Engineer: The target is heterocyst frequency control protein PatD, from Cyanobacteriota: MLPLSYRERYQVFLETLKQLQEHLHTDFNPKQLKAIFSQLQAQFQEEIMSLTGEELTGETRSRWQSSQTEVHRMMRLLQNDMMFLQTSRSSQTSQQRLTTVRDRVGKLIDFADAFTKE

The starting nanobody, numbered sequentially, is: QVQLQESGGGLVQAGGSLRLSCAKSGRTSSVLVMGWFRQAPGKEREFVAAIQTTLGTTNYADSVKGRFTILRDKGMNTAYLQMNSLEPEDTAVYYCAAEGRRRFSEENVRFWGQGTQVTVSS

Backbone model:
């Protein structure tokens, strides 16, 4: 089980991820998506990347470290996809990016949700 | 940690207006909603208004709809409560509140301001 402080940080992260997901599934507004994603990146930097795992032991630490590595990778990839999505002029390119972004956000939600419950 | 600094309270005649402000500082990325609660003498603290910090979506208690407007600045660090057509029953201590969940409720408030008195005389 993760410490309460870890779970609280992932809870905030999860709320913003869900907000992003909701706006990716409607007629999205690029300004709104940019604003939500900027909040998510700030939370990642301030609340998630600062977690060291030093308080964790055994299998909990190993599972957390593996998942956190994936979260870091997905956030980097998502940043690139969001940048291209906001500047894309082709509707086909935008739809392919949007599909990838939706999938990546869904996976991030799964990681964050698991950490709020454990 | 997040700190909330309130200002703008005071004494006003019925029908008058006041504007409250609340600035957040510190690790503010954890704040998703800002708003106000108020507590009149002898009453329970009650919700007044809330604004989502990123998208600006607002919610109001029925008792203040049409008279109060909640706003935020471009930097999203300051929320304002414009209170128009004030009535004596609006007299209360107004508390700025900040939450890390999108549903704004007293039990979910993570950070409180110090409170500012608003007094509406008839």
């Amino acid at each position: 089980m993760l410490p309460l402080s870890y779970r609280e940080r992932y809870q905030v992260f999860l709320e913003t991820l869900k907000q992003l997901q909701e706006h990716l599934h409607t007629d999205f507004n690029p300004k709104q998506l940019k604003a939500i994603f900027s909040q998510l990146q700030a939370q990642f930097q301030e609340e998630i990347m600062s977690l060291t795992g030093e308080e964790l032991t055994g299998e909990t630490r190993s599972r957390w470290q593996s998942s956190q590595t994936e979260v870091h990778r997905m956030m980097r990839l998502l940043q690139n996809d969001m940048m291209f999505l906001q500047t894309s002029r082709s509707s086909q390119t935008s739809q392919q990016r949007l599909t990838t972004v939706r999938d990546r956000v869904g996976k991030l939600i799964d990681f964050a949700d698991a950490f709020t419950k454990e | 940690q997040v700190q909330l600094q309130e200002s703008g309270g005071g004494l006003v005649q019925a029908g008058g207006s006041l504007r409250l402000s609340c600035a957040k500082s510190g690790r503010t990325s954890s704040v998703l909603v800002m708003g106000w609660f108020r507590q009149a003498p002898g009453k329970e603290r009650e919700f007044v208004a809330a604004i989502q910090t990123t998208l600006g979506t607002t919610n109001y208690a029925d008792s203040v709809k049409g008279r109060f407007t909640i706003l935020r600045d471009k930097g999203m660090n300051t929320a304002y409560l414009q209170m128009n057509s004030l009535e004596p029953e609006d007299t209360a201590v107004y508390y700025c509140a900040a939450e890390g969940r999108r549903r704004f409720s007293e039990e979910n408030v993570r950070f409180w301001g110090q409170g500012t008195q608003v007094t509406v005389s008839s």

Analyst: All structures and binding outcomes here are computed rather than measured.

Engineer: How does the nanobody fare with Arg27 to Leu and Leu32 to Ser in CDR1, plus Arg102 to Asn in CDR3?

Analyst: The calculation strongly disfavors that mutant. Originally, Arg27 forms a salt bridge with target Glu47, Arg102 pairs with target Glu15 and Glu22, and Leu32 lies against target Glu15 and Gln39. No reliable complex emerges afterward. Losing positive charge against acidic helices could matter, but the changes can't be separated.

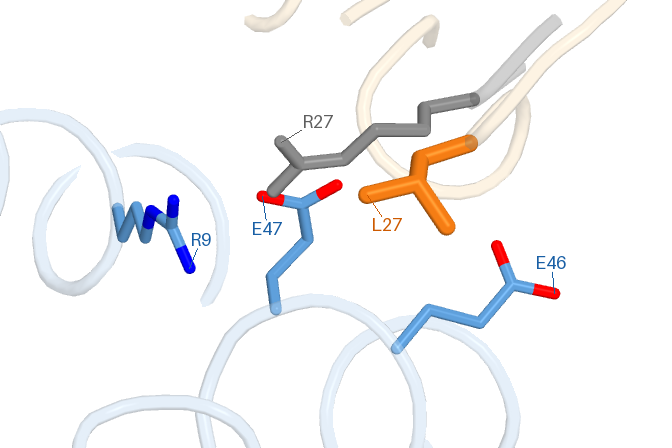
Arg27 to Leu near target Arg9, Glu46 and Glu47, with the old side chain gray, the new orange and target residues blue. Only one of the repeated predictions is pictured each time, with dashes for its possible hydrogen bonds; the text counts only contacts that most of the models share.

Engineer: What about Ser29 to Gly and Ser30 to Arg in CDR1, with Gly100 to His in CDR3?

Analyst: This is heavily disfavored. Ser29 normally hydrogen-bonds to target Gln39, Gln43 and Glu46, while Ser30 touches target Val12 and Gly100 just grazes it. The mutant's placement is uncertain, so no single cause stands out.

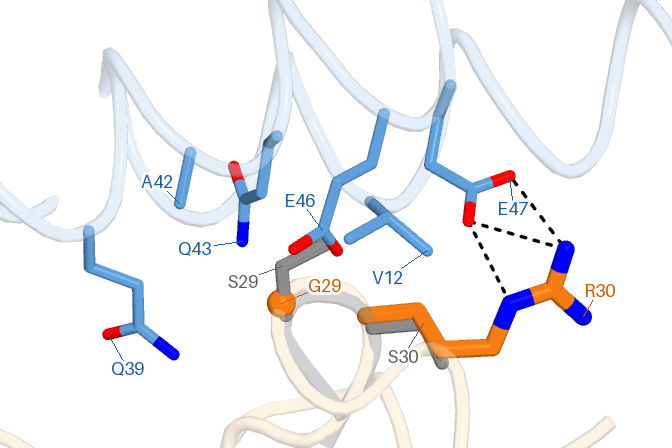
Ser29 to Gly and Ser30 to Arg near target Val12, Gln43 and Glu46.

Engineer: And Leu32 to Glu alone?

Analyst: It is strongly disfavored, with no dependable binding arrangement. A negative charge replaces a hydrophobic side chain beside target Glu15, so repulsion is plausible.

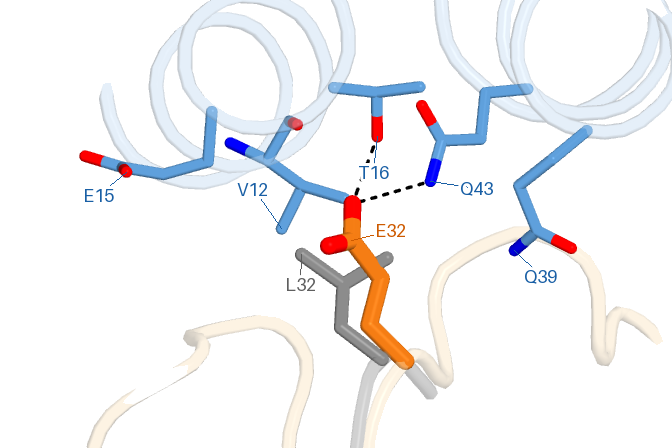
Leu32 to Glu near target Glu15 and Gln39.

Engineer: Leu55 to Ala, in CDR2?

Analyst: The calculation disfavors it sharply. Leu55 rests against target His23, Gln32 and Ile36, whereas the mutant can't be placed reliably. Alanine is probably too short to cover that patch.

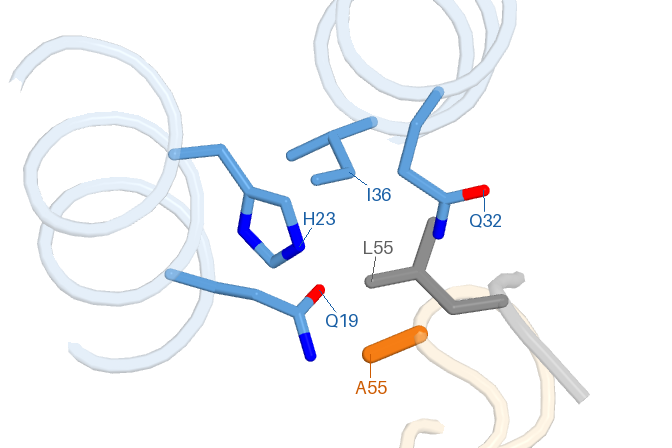
Leu55 to Ala near target His23, Gln32 and Ile36.

Engineer: Ser30 to Leu?

Analyst: That is strongly favored and becomes the template, the design later changes build on. Serine touches only target Val12, while leucine also reaches Glu47, probably burying more nonpolar surface. Nanobody Leu32 now meets Val12 too, although Ser29 loses its backbone hydrogen bond to target Glu46.

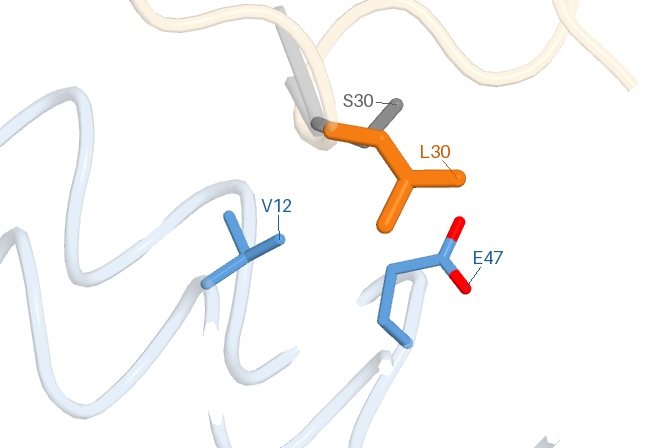
Ser30 to Leu near target Val12 and Glu47.

Engineer: Now Ser29 to Asn, Leu32 to Gln and, in CDR2, Thr54 to Ala?

Analyst: Together they are heavily disfavored. In the template, Ser29 hydrogen-bonds to the target, Leu32 covers target Val12, Glu15 and Gln39, and Thr54 also touches Gln39. The mutant has no trustworthy placement. Lost nonpolar packing may contribute, though no change is isolated.

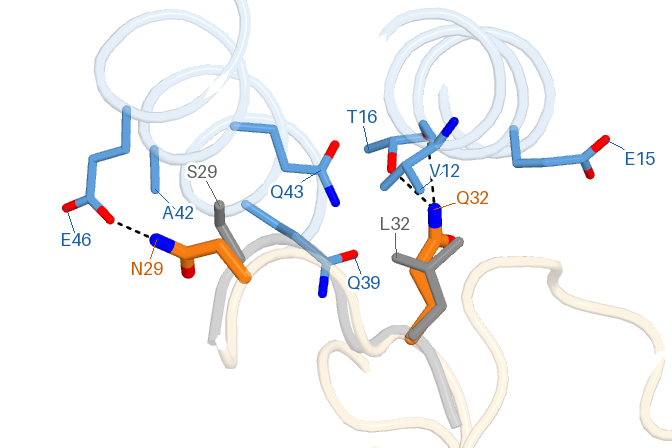
Ser29 to Asn and Leu32 to Gln near target Val12, Glu15 and Gln39.

Engineer: Suppose Ser29 to Asn comes with Arg101 to Phe and Arg102 to Asn in CDR3?

Analyst: The calculation disfavors that combination. Asn29 keeps hydrogen bonds to target Gln43 and Glu46 but not Gln39, and Phe101 adds target Glu15 to arginine's contact with Gln11. Neutral Asn102 can't retain the salt bridges to target Glu15 and Glu22, a possible cause.

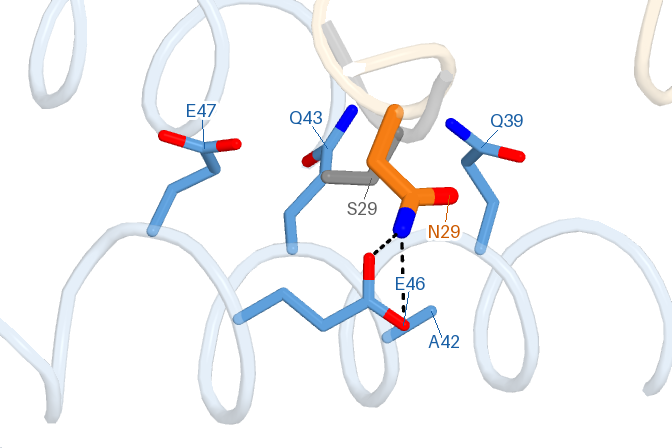
Ser29 to Asn near target Gln39, Gln43 and Glu46.

Engineer: Gly100 to His by itself?

Analyst: It is neither favored nor disfavored, so the template stays. Histidine makes fuller contact with target Val12 than glycine does, but nanobody Leu32 and Thr54 leave target Gln39, with Thr54 moving to Ala35 and Ile36. Gains and losses may cancel.

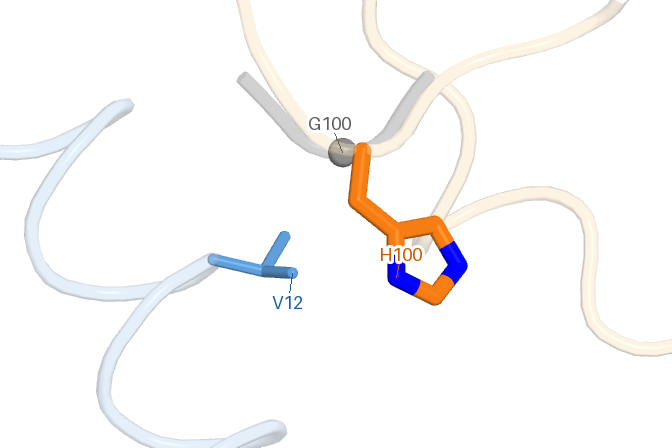
Gly100 to His beside target Val12.

Engineer: And Gly100 to Leu?

Analyst: This one is favored, giving a new template. Leucine lies against target Glu8 as well as Val12, and nanobody Thr54 gains target Ala35 and Ile36. A branched hydrophobic side chain seems to fill the space that glycine leaves open.

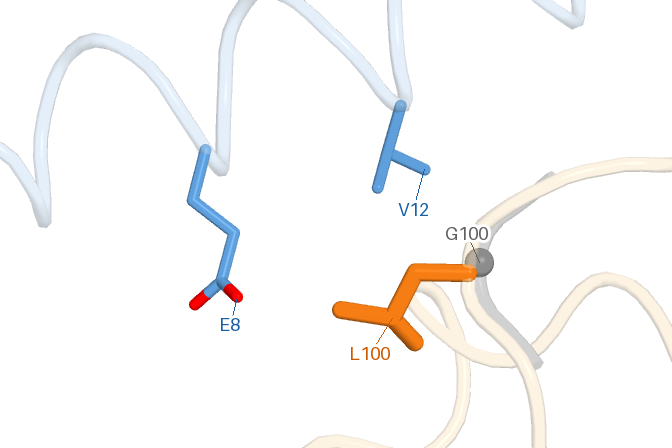
Gly100 to Leu near target Glu8 and Val12.

Engineer: Thr53 to Glu, in CDR2?

Analyst: The calculation is essentially indifferent, and the change isn't kept. Threonine only brushes target Gln39 and glutamate finds no lasting partner, so little appears to be at stake.

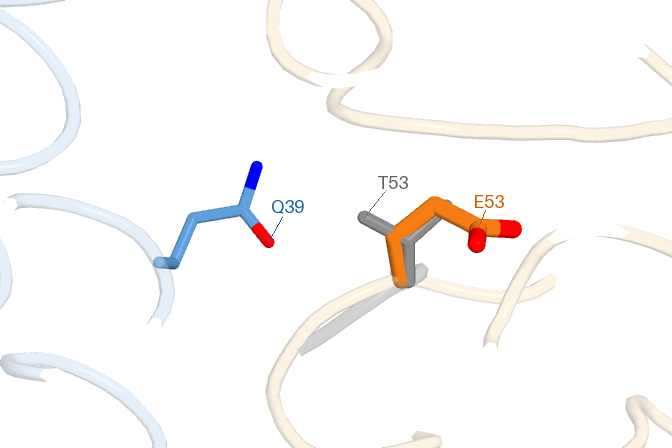
Thr53 to Glu near target Gln39.

Engineer: Val33 to Ile, in CDR1?

Analyst: It is strongly disfavored. Neither side chain consistently touches the target, so direct contacts don't explain it. The extra bulk may shift the loops: nanobody Arg27 loses packing with target Glu47, and Leu100 with Glu8, while CDR2 gains hydrogen bonds to target Gln19 and Gln39.

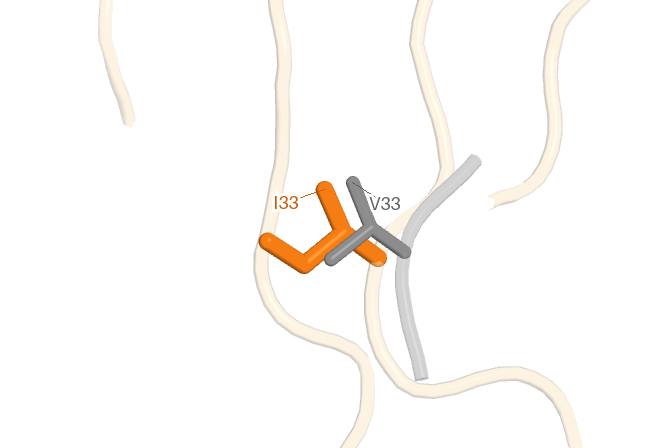
Val33 to Ile, with no target residue close enough to draw.

Engineer: What of Ser29 to Leu, Thr53 to Glu and, in CDR3, Glu99 to Asp?

Analyst: The calculation favors this mutant, and all three changes enter the template. Leu29 trades serine's hydrogen bonds for packing against target Ala42 and Glu46. Nanobody Leu30 gains target Arg9, and Arg101 gains Glu15. Glu53 and Asp99 make no persistent target contact, so leucine is a plausible contributor, but it isn't tested alone.

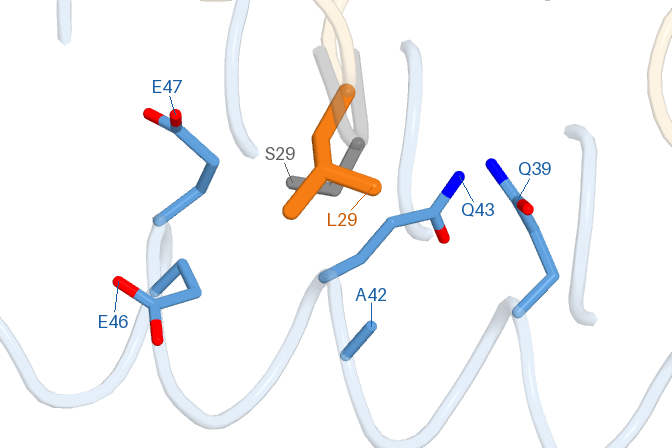
Ser29 to Leu near target Ala42, Gln43 and Glu46.

Engineer: Arg110 to Thr, in CDR3?

Analyst: That is disfavored. Arginine lies along target Glu8 and forms a salt bridge with it. Short, neutral threonine hardly reaches it, which likely explains the decline.

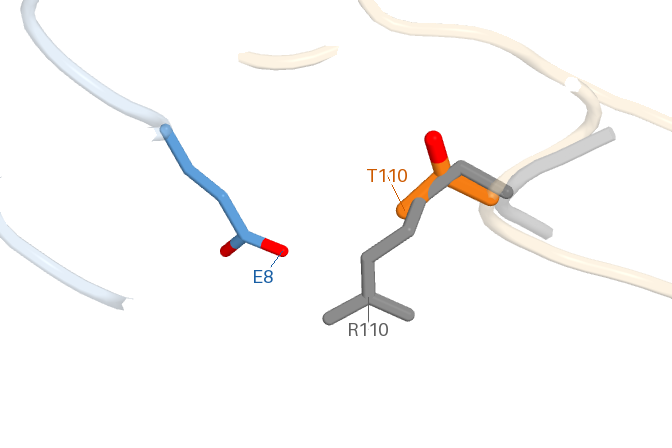
Arg110 to Thr beside target Glu8.

Engineer: Arg27 to Tyr?

Analyst: The calculation comes out strongly against it. Arg27 sits near the like charge of target Arg9 but pairs with Glu47, whereas tyrosine only skims both. Nanobody Leu30 also loses Glu47. The salt bridge apparently outweighs any repulsion.

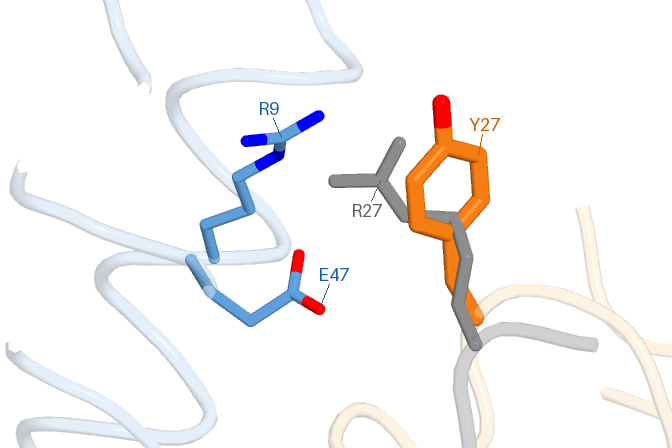
Arg27 to Tyr near target Arg9 and Glu47.

Engineer: Leu32 to Phe?

Analyst: It comes out about level, leaving the template as it is. The ring keeps target Glu15 and swaps Val12 for Gln19. New hydrogen bonds appear elsewhere, but nanobody Arg102 loses its salt bridge to Glu15. The site seems to tolerate a larger hydrophobic group without benefiting.

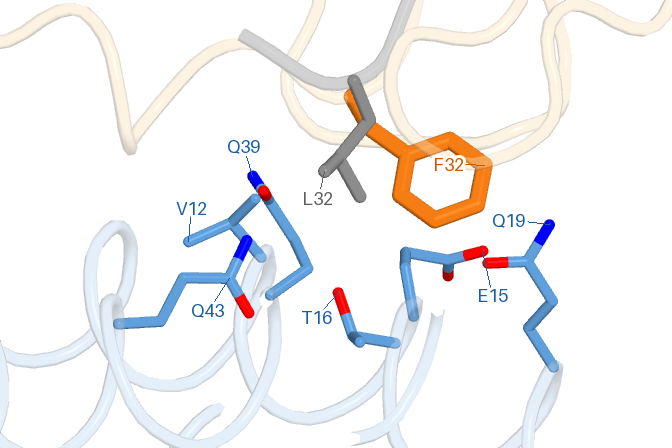
Leu32 to Phe near target Val12, Glu15 and Gln19.

Engineer: Leu100 to Ser?

Analyst: The calculation disfavors it. Serine still touches target Val12 but not Glu8. Glycine and histidine also lack that contact, suggesting that leucine's fit across both residues matters.

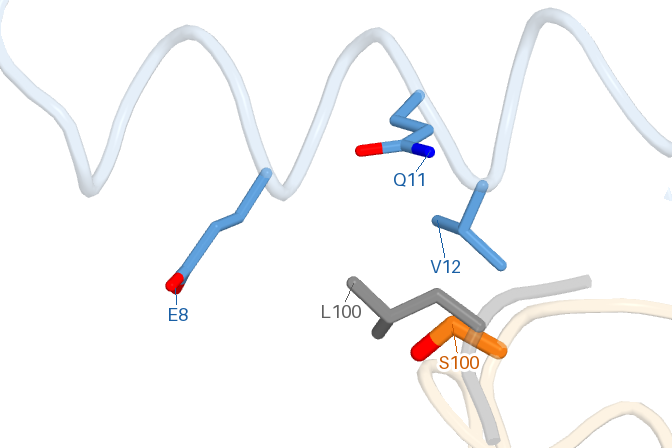
Leu100 to Ser near target Glu8 and Val12.

Engineer: And Leu29 to Phe, Thr54 to Ile and Leu100 to Thr?

Analyst: That set is strongly disfavored. Phe29 leaves target Ala42 but gains Gln43, Glu47 and backbone hydrogen bonds. Ile54 adds target Gln39 to Ala35 and Ile36. Thr100 loses target Glu8, as serine does, and nanobody Leu32 loses target Val12. Those losses may matter, but blame can't be assigned to one change.

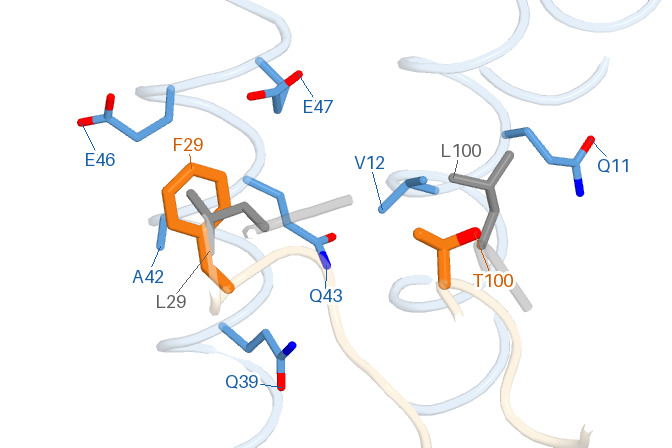
Leu29 to Phe and Leu100 to Thr near target Val12, Ala42 and Glu46.

Engineer: Which design is best overall?

Analyst: The one carrying Ser29 to Leu, Ser30 to Leu, Thr53 to Glu, Glu99 to Asp and Gly100 to Leu. The calculation strongly favors it over the start and models its interface with confidence: QVQLQESGGGLVQAGGSLRLSCAKSGRTLLVLVMGWFRQAPGKEREFVAAIQETLGTTNYADSVKGRFTILRDKGMNTAYLQMNSLEPEDTAVYYCAADLRRRFSEENVRFWGQGTQVTVSS

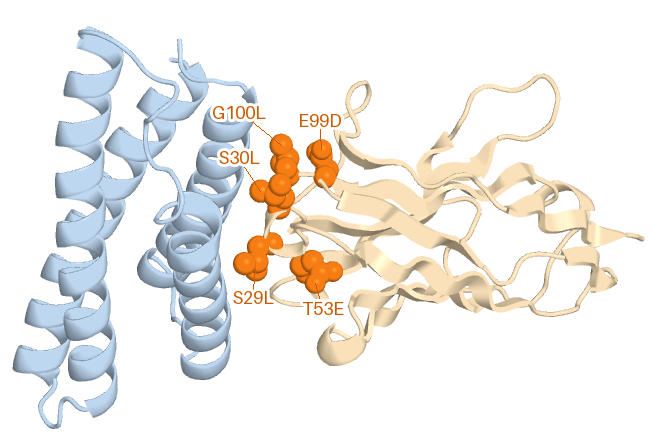
The final complex, with the target pale blue, the nanobody pale orange and side chains that differ from the start as orange spheres.

Engineer: So what does PatD want from a binder?

Analyst: The predictions favor hydrophobic packing on its helices, flanked by positive charge. Nanobody Leu30, Leu32 and Leu100 gather around target Val12, and Leu55 covers target His23, Gln32 and Ile36. Leu29 fits beside target Ala42, though its own contribution is uncertain. Nanobody Arg27 and Arg110 pair with target Glu47 and Glu8. Arg102 pairs with target Glu15 and Glu22, but is only replaced alongside other changes.

The predictions argue against removing those arginines, shrinking Leu55 or Leu100, putting an acid at position 32, or enlarging Val33, even though it makes no steady contact with the target.